User: I want to learn what makes a binder good against one particular protein. What is the target, and what is the starting binder?

Model: The target is a thioredoxin from a Lachnospiraceae bacterium, possibly one domain of a longer protein. Thioredoxins are small proteins that reduce disulfide bonds in other proteins. The binder is a nanobody, a single antibody domain that usually makes contact through three loops, CDR1, CDR2 and CDR3. Residues are numbered straight along each chain as shown.

User: Here are the two sequences.
Target: MSVMKVTNSNYTQEVLESNVPVLIDFFADWCMPCKMFAPIVDEVAAAHEGKVKVVKINIDDDPELAQEYRVMSIPTLKLVDAKEVKGTNVGAMSKAELESWLLGHGVQL
Starting nanobody: QVQLQESGGGLVQPGGSLRLSCAASGTILRLFDTGWYRQAPGKERELVASINFRGGTKYAESVEGRFTISRDNVKNTLYLQMNSLKPEDTAMYYCRDADFGSWGQGTQVTVSS

Predicted structure:
Amino acid sequence: MSVMKVTNSNYTQEVLESNVPVLIDFFADWCMPCKMFAPIVDEVAAAHEGKVKVVKINIDDDPELAQEYRVMSIPTLKLVDAKEVKGTNVGAMSKAELESWLLGHGVQL
Amino acid sequence: QVQLQESGGGLVQPGGSLRLSCAASGTILRLFDTGWYRQAPGKERELVASINFRGGTKYAESVEGRFTISRDNVKNTLYLQMNSLKPEDTAMYYCRDADFGSWGQGTQVTVSS
């Protein structure tokens, strides 16, 4: 299952109004490390559907959203719960690392 | 931490060309306004060229038509192509991220016969 793309048009509904924690993958099409990381993000999203909502934001489509989250390199993950950023990870991770990171931030998998 | 590293300066004859590079880390040049500044001895730093995050450019009147600013998103590098160089272009050139205000060491451009 593909990770949902979020833009300004659906951001409030899909992120701020989510009933579960939201993991945001900030990326760009020109970013090779982002492309290499995407399959790992997809795996985690599929494995934990219903426990964490995984979305992606293209910084070229919505640079102002990326600026608001203070994204300073890509790929960057932001974990959002209850309208607050609960965690930030800069760079790619393995599946096991990402799952441990989510558990460490209170996400029940 | 934002780090900016300028390179590409040197000694060149009037009418010559140089391309300056500014490699950035700890920031994404695509997302922020950036630019090139210069400082000649005994003068204040002045803006030479800027590029905003949407790609809009501006130039100091003294360099318009001769200099071109550009950005490479993949390399996260800002460039200044300087053509038709004049002795009055002699200065230390700095890149700067407008949001964070840090300056690098600069790269010297000297235009002399």
Where does the nanobody sit?

Model: On a patch built from the target's loop residues Trp30, Ile59, Asp60 and Arg70 to Ile74, plus the helix residues Pro63, Glu64, Ala66 and Gln67. It is mostly greasy, with a few charges. In the starting model, CDR1 does most of the work: the binder's Ile28 lies against Val71 to Ile74, Arg30 pairs with Asp60 and covers Trp30, Leu31 fills a pocket of Ile59, Pro63 and Ala66, and Phe32 meets Met72. From CDR2, Phe53 rests on Pro63 and Glu64, and Arg54 forms a salt bridge with Glu64. Phe100 in CDR3 also touches Met72, and framework Asn73 touches Trp30. All of this, structures and outcomes alike, comes from a structural model: likely, but not verified by any experiment.

User: Take tyrosine in place of Gly26 together with isoleucine in place of Arg30, both in CDR1. Is predicted binding to the target preserved, improved, or reduced?

Model: Reduced, and by a large margin in the predictions. Gly26 only grazes the target's Met72, while Arg30 holds Asp60 and covers Trp30. The model can no longer place this double mutant with confidence. Isoleucine has no charge to offer Asp60, which probably matters, though the two edits are not separated here.

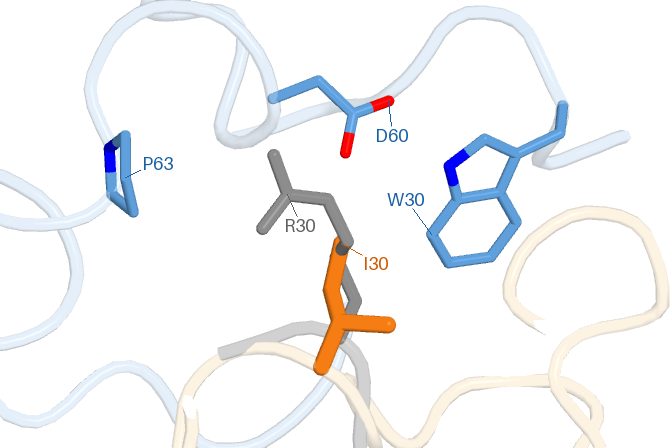
Isoleucine (orange) in place of the binder's Arg30 (gray), with target residues Trp30, Asp60 and Pro63 in blue. These views use one predicted model apiece and draw its polar contacts as dashes; only those that persist from model to model count as bonds in the text.

User: Still on the starting design, what about lysine in place of Phe32? Does it help or hurt?

Model: It hurts, with a large predicted loss. Phe32 lies against the target's Met72, and with lysine there the model finds no dependable way to dock the binder. A likely reason is that a charged side chain is a poor partner for greasy Met72.

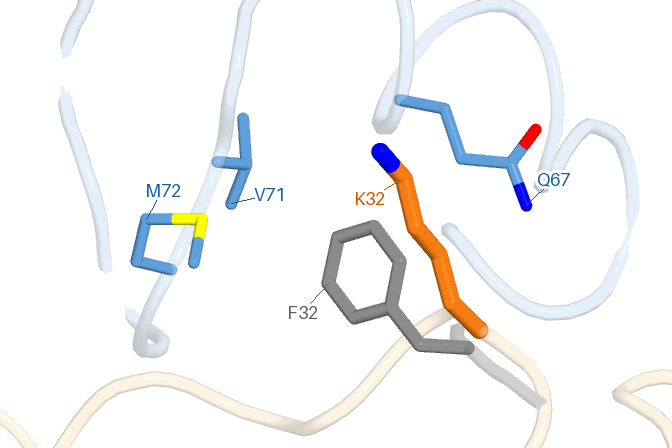
Lysine in place of the binder's Phe32, laid onto the earlier design's pose, near target residues Gln67, Val71 and Met72.

User: Now valine in place of Ile28 plus arginine in place of Phe32. Does this double mutant represent an improvement in predicted binding?

Model: No, a large predicted regression. Ile28 spans the target's Val71, Met72, Ser73 and Ile74, and Phe32 adds to the cover on Met72. Neither contact survives in a trustworthy model. Arginine brings a charge to the same greasy spot as lysine did, a plausible cause, but the smaller valine may contribute too.

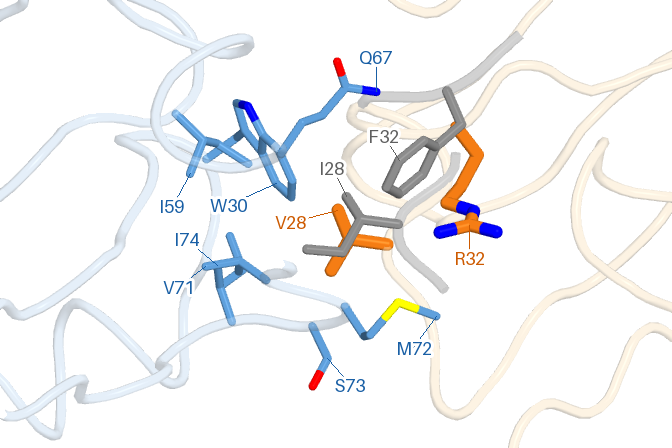
Valine in place of Ile28 and arginine in place of Phe32 on the binder, with target residues Trp30, Ile59, Gln67, Val71, Met72, Ser73 and Ile74.

User: Suppose position 32 is polar but uncharged: asparagine in place of Phe32. Does that disrupt the binder's predicted association with the target?

Model: Yes, association is strongly disrupted in the predictions. The contact with Met72 is gone, and so is any confident placement of the binder. Asparagine is small and polar, so it probably cannot replace the greasy surface of the phenylalanine ring.

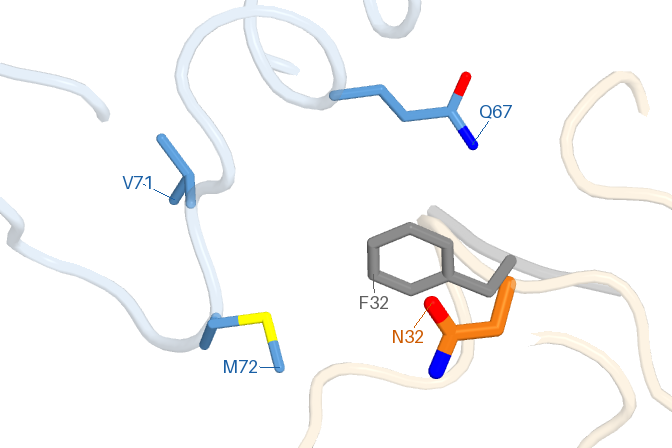
Asparagine in place of the binder's Phe32, near target residues Gln67, Val71 and Met72.

User: Next, phenylalanine in place of Gly26 and tyrosine in place of Phe100. Is predicted binding lower or higher?

Model: Lower, by a large margin. Gly26 makes only a slight contact with the target's Met72, and Phe100 rests on the same residue; the model of the mutant is not reliable enough to show either. Swapping glycine for a bulky ring is the more drastic change in size, but the pair leaves the blame unassigned.

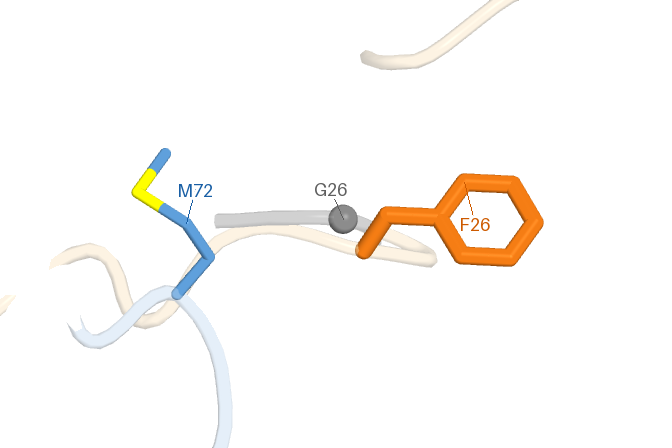
Phenylalanine in place of the binder's Gly26, laid onto the earlier design's pose, near target residue Met72.

User: And serine in place of Gly26 with glutamate in place of Ile28? Does that weaken or strengthen the predicted association?

Model: It weakens it greatly, according to the model. Ile28 loses its place along Val71 to Ile74, and no confident arrangement replaces it. Glutamate's negative charge probably suits that largely greasy stretch badly, though the serine edit could share the blame.

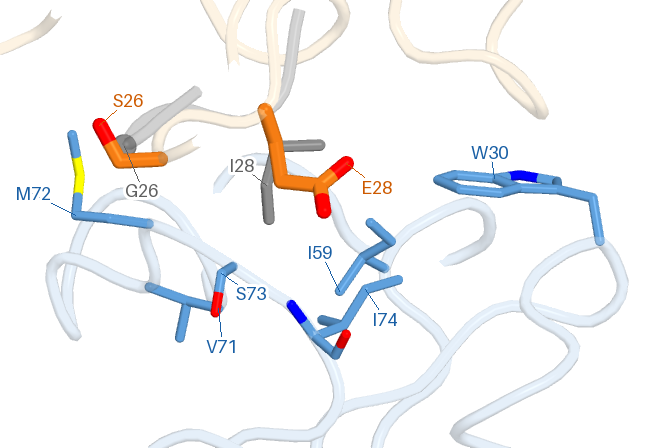
Glutamate in place of Ile28 and serine in place of Gly26 on the binder, laid onto the earlier design's pose, with target residues Trp30, Ile59, Val71, Met72, Ser73 and Ile74.

User: Try tryptophan in place of Thr27 and methionine in place of Phe32. Is predicted binding preserved, improved, or reduced?

Model: Reduced, again by a large predicted margin. Thr27 brushes the target's Met72 and Phe32 covers it, but the double mutant has no dependable pose. Methionine is greasy yet lacks an aromatic ring, which may matter; the bulk of tryptophan next door is an equally open explanation.

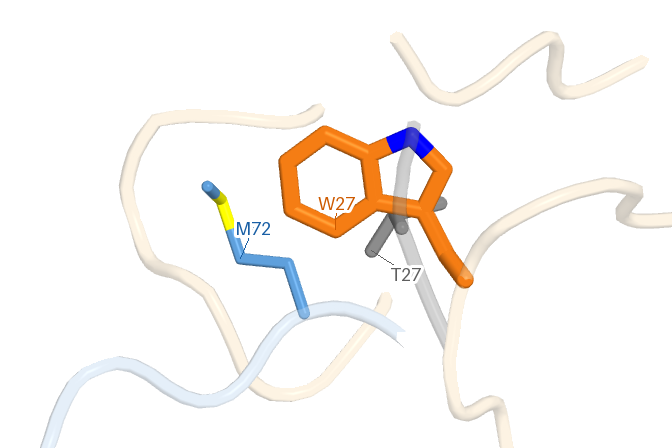
Tryptophan in place of the binder's Thr27, near target residue Met72.

User: What about lysine in place of Leu31? Does it help or hurt?

Model: It hurts, and the predicted loss is large. Leu31 sits among the target's Ile59, Pro63 and Ala66, and its backbone hydrogen-bonds to Gln67. The mutant has no confident pose, probably because a charged side chain is costly to bury among greasy ones.

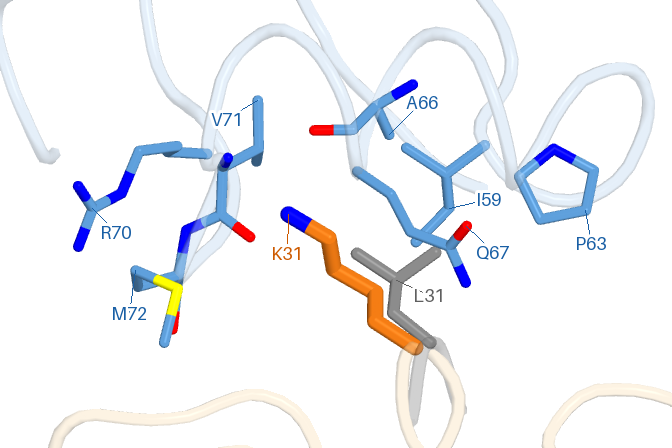
Lysine in place of the binder's Leu31, laid onto the earlier design's pose, with target residues Ile59, Pro63, Ala66, Gln67, Arg70, Val71 and Met72.

User: Consider methionine in place of Gly26, on its own. Does this mutant represent an improvement in predicted binding?

Model: No, a large predicted regression. Here the single edit is enough to cost the model its confident pose, although glycine barely reaches the target's Met72. Since so little contact was there to lose, the added side chain itself is the likelier problem.

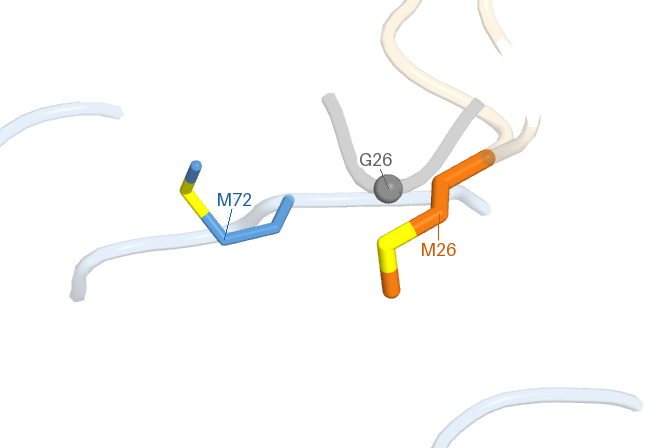
Methionine in place of the binder's Gly26, laid onto the earlier design's pose, near target residue Met72.

User: Now tyrosine in place of Phe53 and tyrosine in place of Asp99. Does the pair disrupt the predicted association?

Model: No, association is promoted in the predictions, and plainly so. Tyr53 keeps Phe53's place on the target's Pro63 and Glu64 and adds a hydrogen bond to Glu64. Asp99 had no steady contact; Tyr99 hydrogen-bonds to Arg70. Phe32 also now reaches Gln67. Tyrosine offers both a ring and a polar hydroxyl, which may suit this mixed surface, but the edits' separate shares are unknown. Both carry forward in the best design so far.

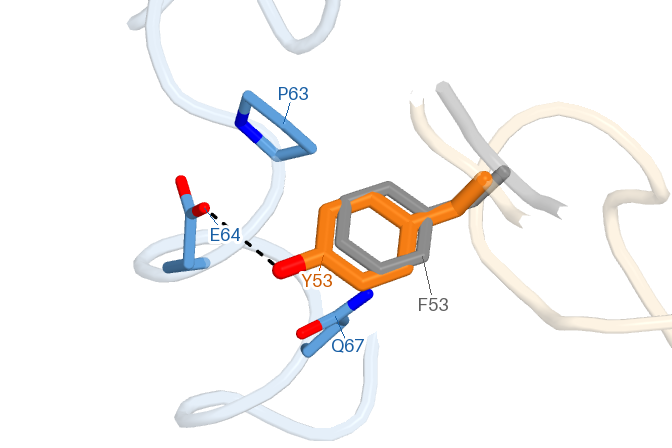
Tyrosine in place of the binder's Phe53, with target residues Pro63, Glu64 and Gln67.

User: On that design, put isoleucine in place of Leu31. Is predicted binding lower or higher?

Model: Lower, by a large margin. The confident pose disappears, along with the contacts to the target's Ile59, Pro63, Ala66 and Gln67. Isoleucine is as greasy as leucine and much the same size, so the position seems sensitive to side-chain shape too.

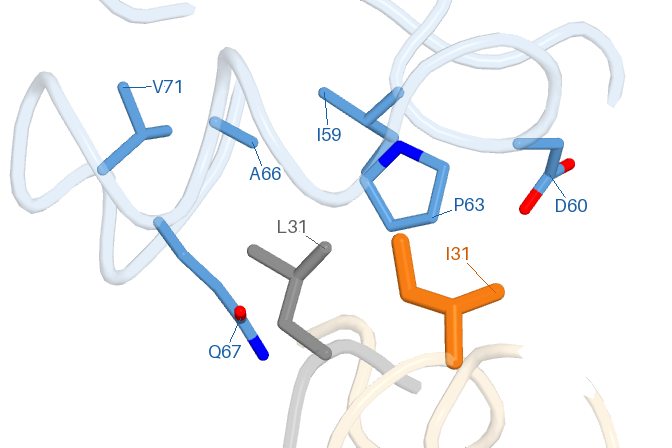
Isoleucine in place of the binder's Leu31, with target residues Ile59, Asp60, Pro63, Ala66, Gln67 and Val71.

User: How about glutamate in place of Ala98 in CDR3? Does it weaken or strengthen the predicted association?

Model: It strengthens it, a plain predicted gain. Neither Ala98 nor Glu98 steadily touches the target. Elsewhere, Arg30 gains a hydrogen bond to the backbone of Asp60, while Tyr99 loses its bond to Arg70. These mixed changes don't clearly explain the gain. The edit joins the best design so far.

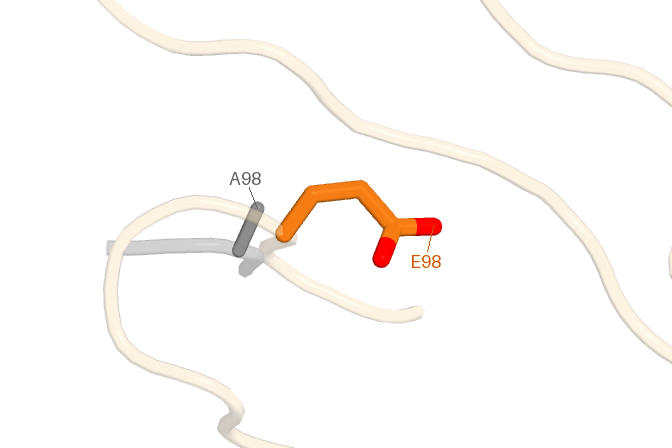
Glutamate in place of the binder's Ala98, with no target residue close enough to be drawn.

User: Back to position 32, with tryptophan in place of Phe32. Is predicted binding preserved, improved, or reduced?

Model: Improved, plainly, in the predictions. Phe32 touches both Gln67 and Met72 of the target; Trp32 keeps Gln67 but not Met72. The larger aromatic surface may help, though the contact list alone doesn't show why. Trp32 is carried forward.

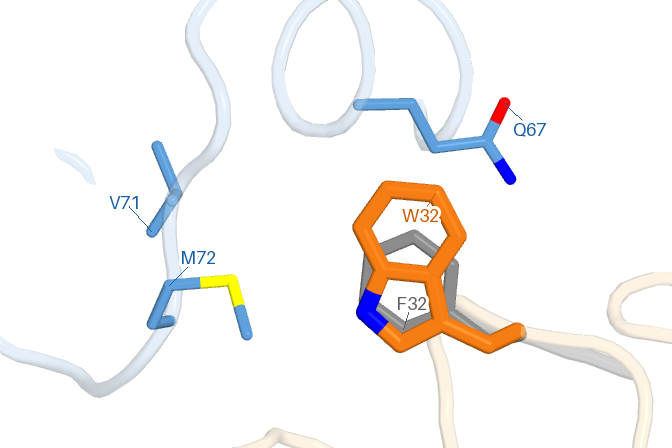
Tryptophan in place of the binder's Phe32, near target residues Gln67, Val71 and Met72.

User: With that in place, does isoleucine in place of Thr27 help or hurt?

Model: Neither; predicted binding is about the same. Ile27 settles on the target's Met72, where Thr27 only brushed it. Around it, Ile28 gains Trp30 and a backbone hydrogen bond with Met72 but loses Val71, and Arg30 gains Ile59. Extra contacts evidently need not mean a better prediction. The best design so far keeps Thr27.

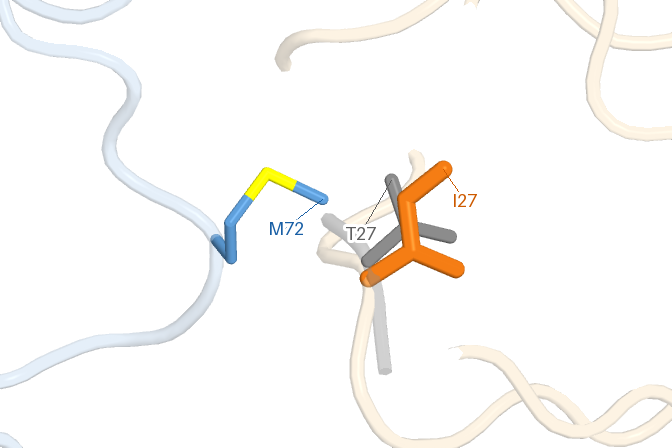
Isoleucine in place of the binder's Thr27, near target residue Met72.

User: What if isoleucine goes in place of Tyr53? Does the mutant represent an improvement in predicted binding?

Model: No, a large predicted regression. Ile53 still lies on the target's Pro63 and Glu64, but the hydrogen bond to Glu64 is lost, and Ile28 no longer touches Val71. Isoleucine has neither a ring nor a hydroxyl, a probable reason for the drop.

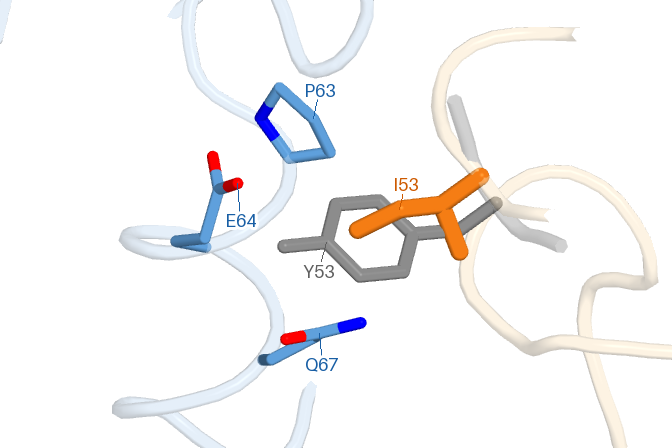
Isoleucine in place of the binder's Tyr53, with target residues Pro63, Glu64 and Gln67.

User: And asparagine in place of Trp32? Does it disrupt the predicted association?

Model: Yes, association is severely disrupted in the predictions. The contact with the target's Gln67 goes, and the confident pose with it. Asparagine fared just as badly here in place of phenylalanine, so the likely fault is again a small, polar side chain where a large aromatic one belongs.

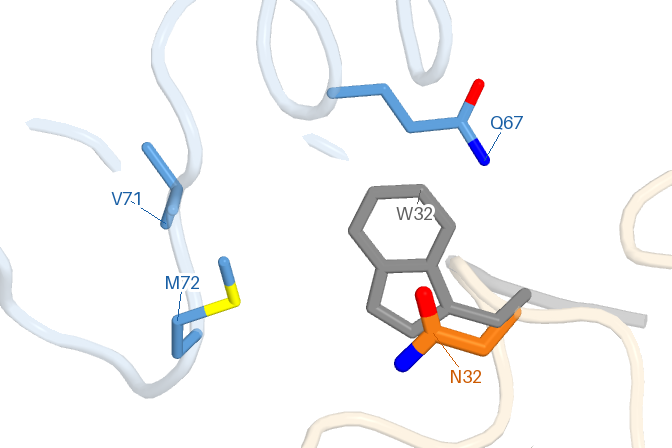
Asparagine in place of the binder's Trp32, near target residues Gln67, Val71 and Met72.

User: In CDR3, take arginine in place of Tyr99 and histidine in place of Phe100. Is predicted binding lower or higher?

Model: Lower, by a large margin. Tyr99 just touches the target's Arg70, and Phe100 covers Met72; the double mutant has no dependable pose. Arginine facing Arg70 would set like charges near each other, and histidine is more polar than phenylalanine. Either could be responsible.

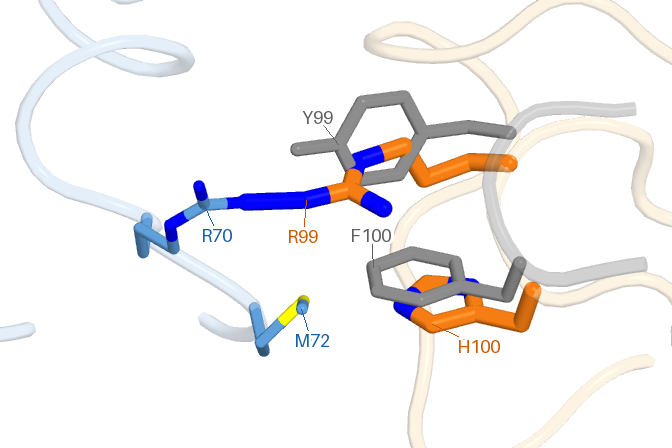
Histidine in place of Phe100 and arginine in place of Tyr99 on the binder, with target residues Arg70 and Met72.

User: So which design comes out best overall?

Model: The one carrying Trp32, Tyr53, Glu98 and Tyr99, which is predicted to be far better than the starting nanobody.
Best design: QVQLQESGGGLVQPGGSLRLSCAASGTILRLWDTGWYRQAPGKERELVASINYRGGTKYAESVEGRFTISRDNVKNTLYLQMNSLKPEDTAMYYCRDEYFGSWGQGTQVTVSS

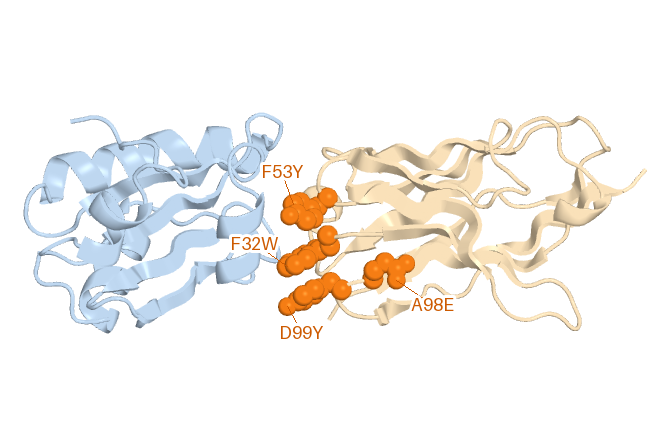
The whole final complex, with the target in pale blue, the binder in pale orange, and side chains that differ from the start as orange spheres.

User: What, then, does this target want from a binder?

Model: The predictions favor a mostly greasy CDR1 with one well-placed positive charge. Position 31 wants leucine for the pocket of Ile59, Pro63 and Ala66; both lysine and the close relative isoleucine fail. Position 32 wants a large aromatic, tryptophan over phenylalanine, and asparagine or a positive charge should be avoided. Position 28 appears to want isoleucine along Val71 to Ile74, and position 30 arginine for Asp60 and Trp30, though both were changed only alongside other edits. Position 26 is best left as glycine: methionine alone is enough to spoil the model. Position 27 tolerates isoleucine without gain.

In CDR2, tyrosine at 53 suits Pro63 and Glu64 better than isoleucine does, while Arg54, never varied, pairs with Glu64. In CDR3, Phe100 covers Met72 and is probably worth keeping, tyrosine at 99 is favored only as part of a pair, and glutamate at 98 helps for reasons the contacts don't reveal.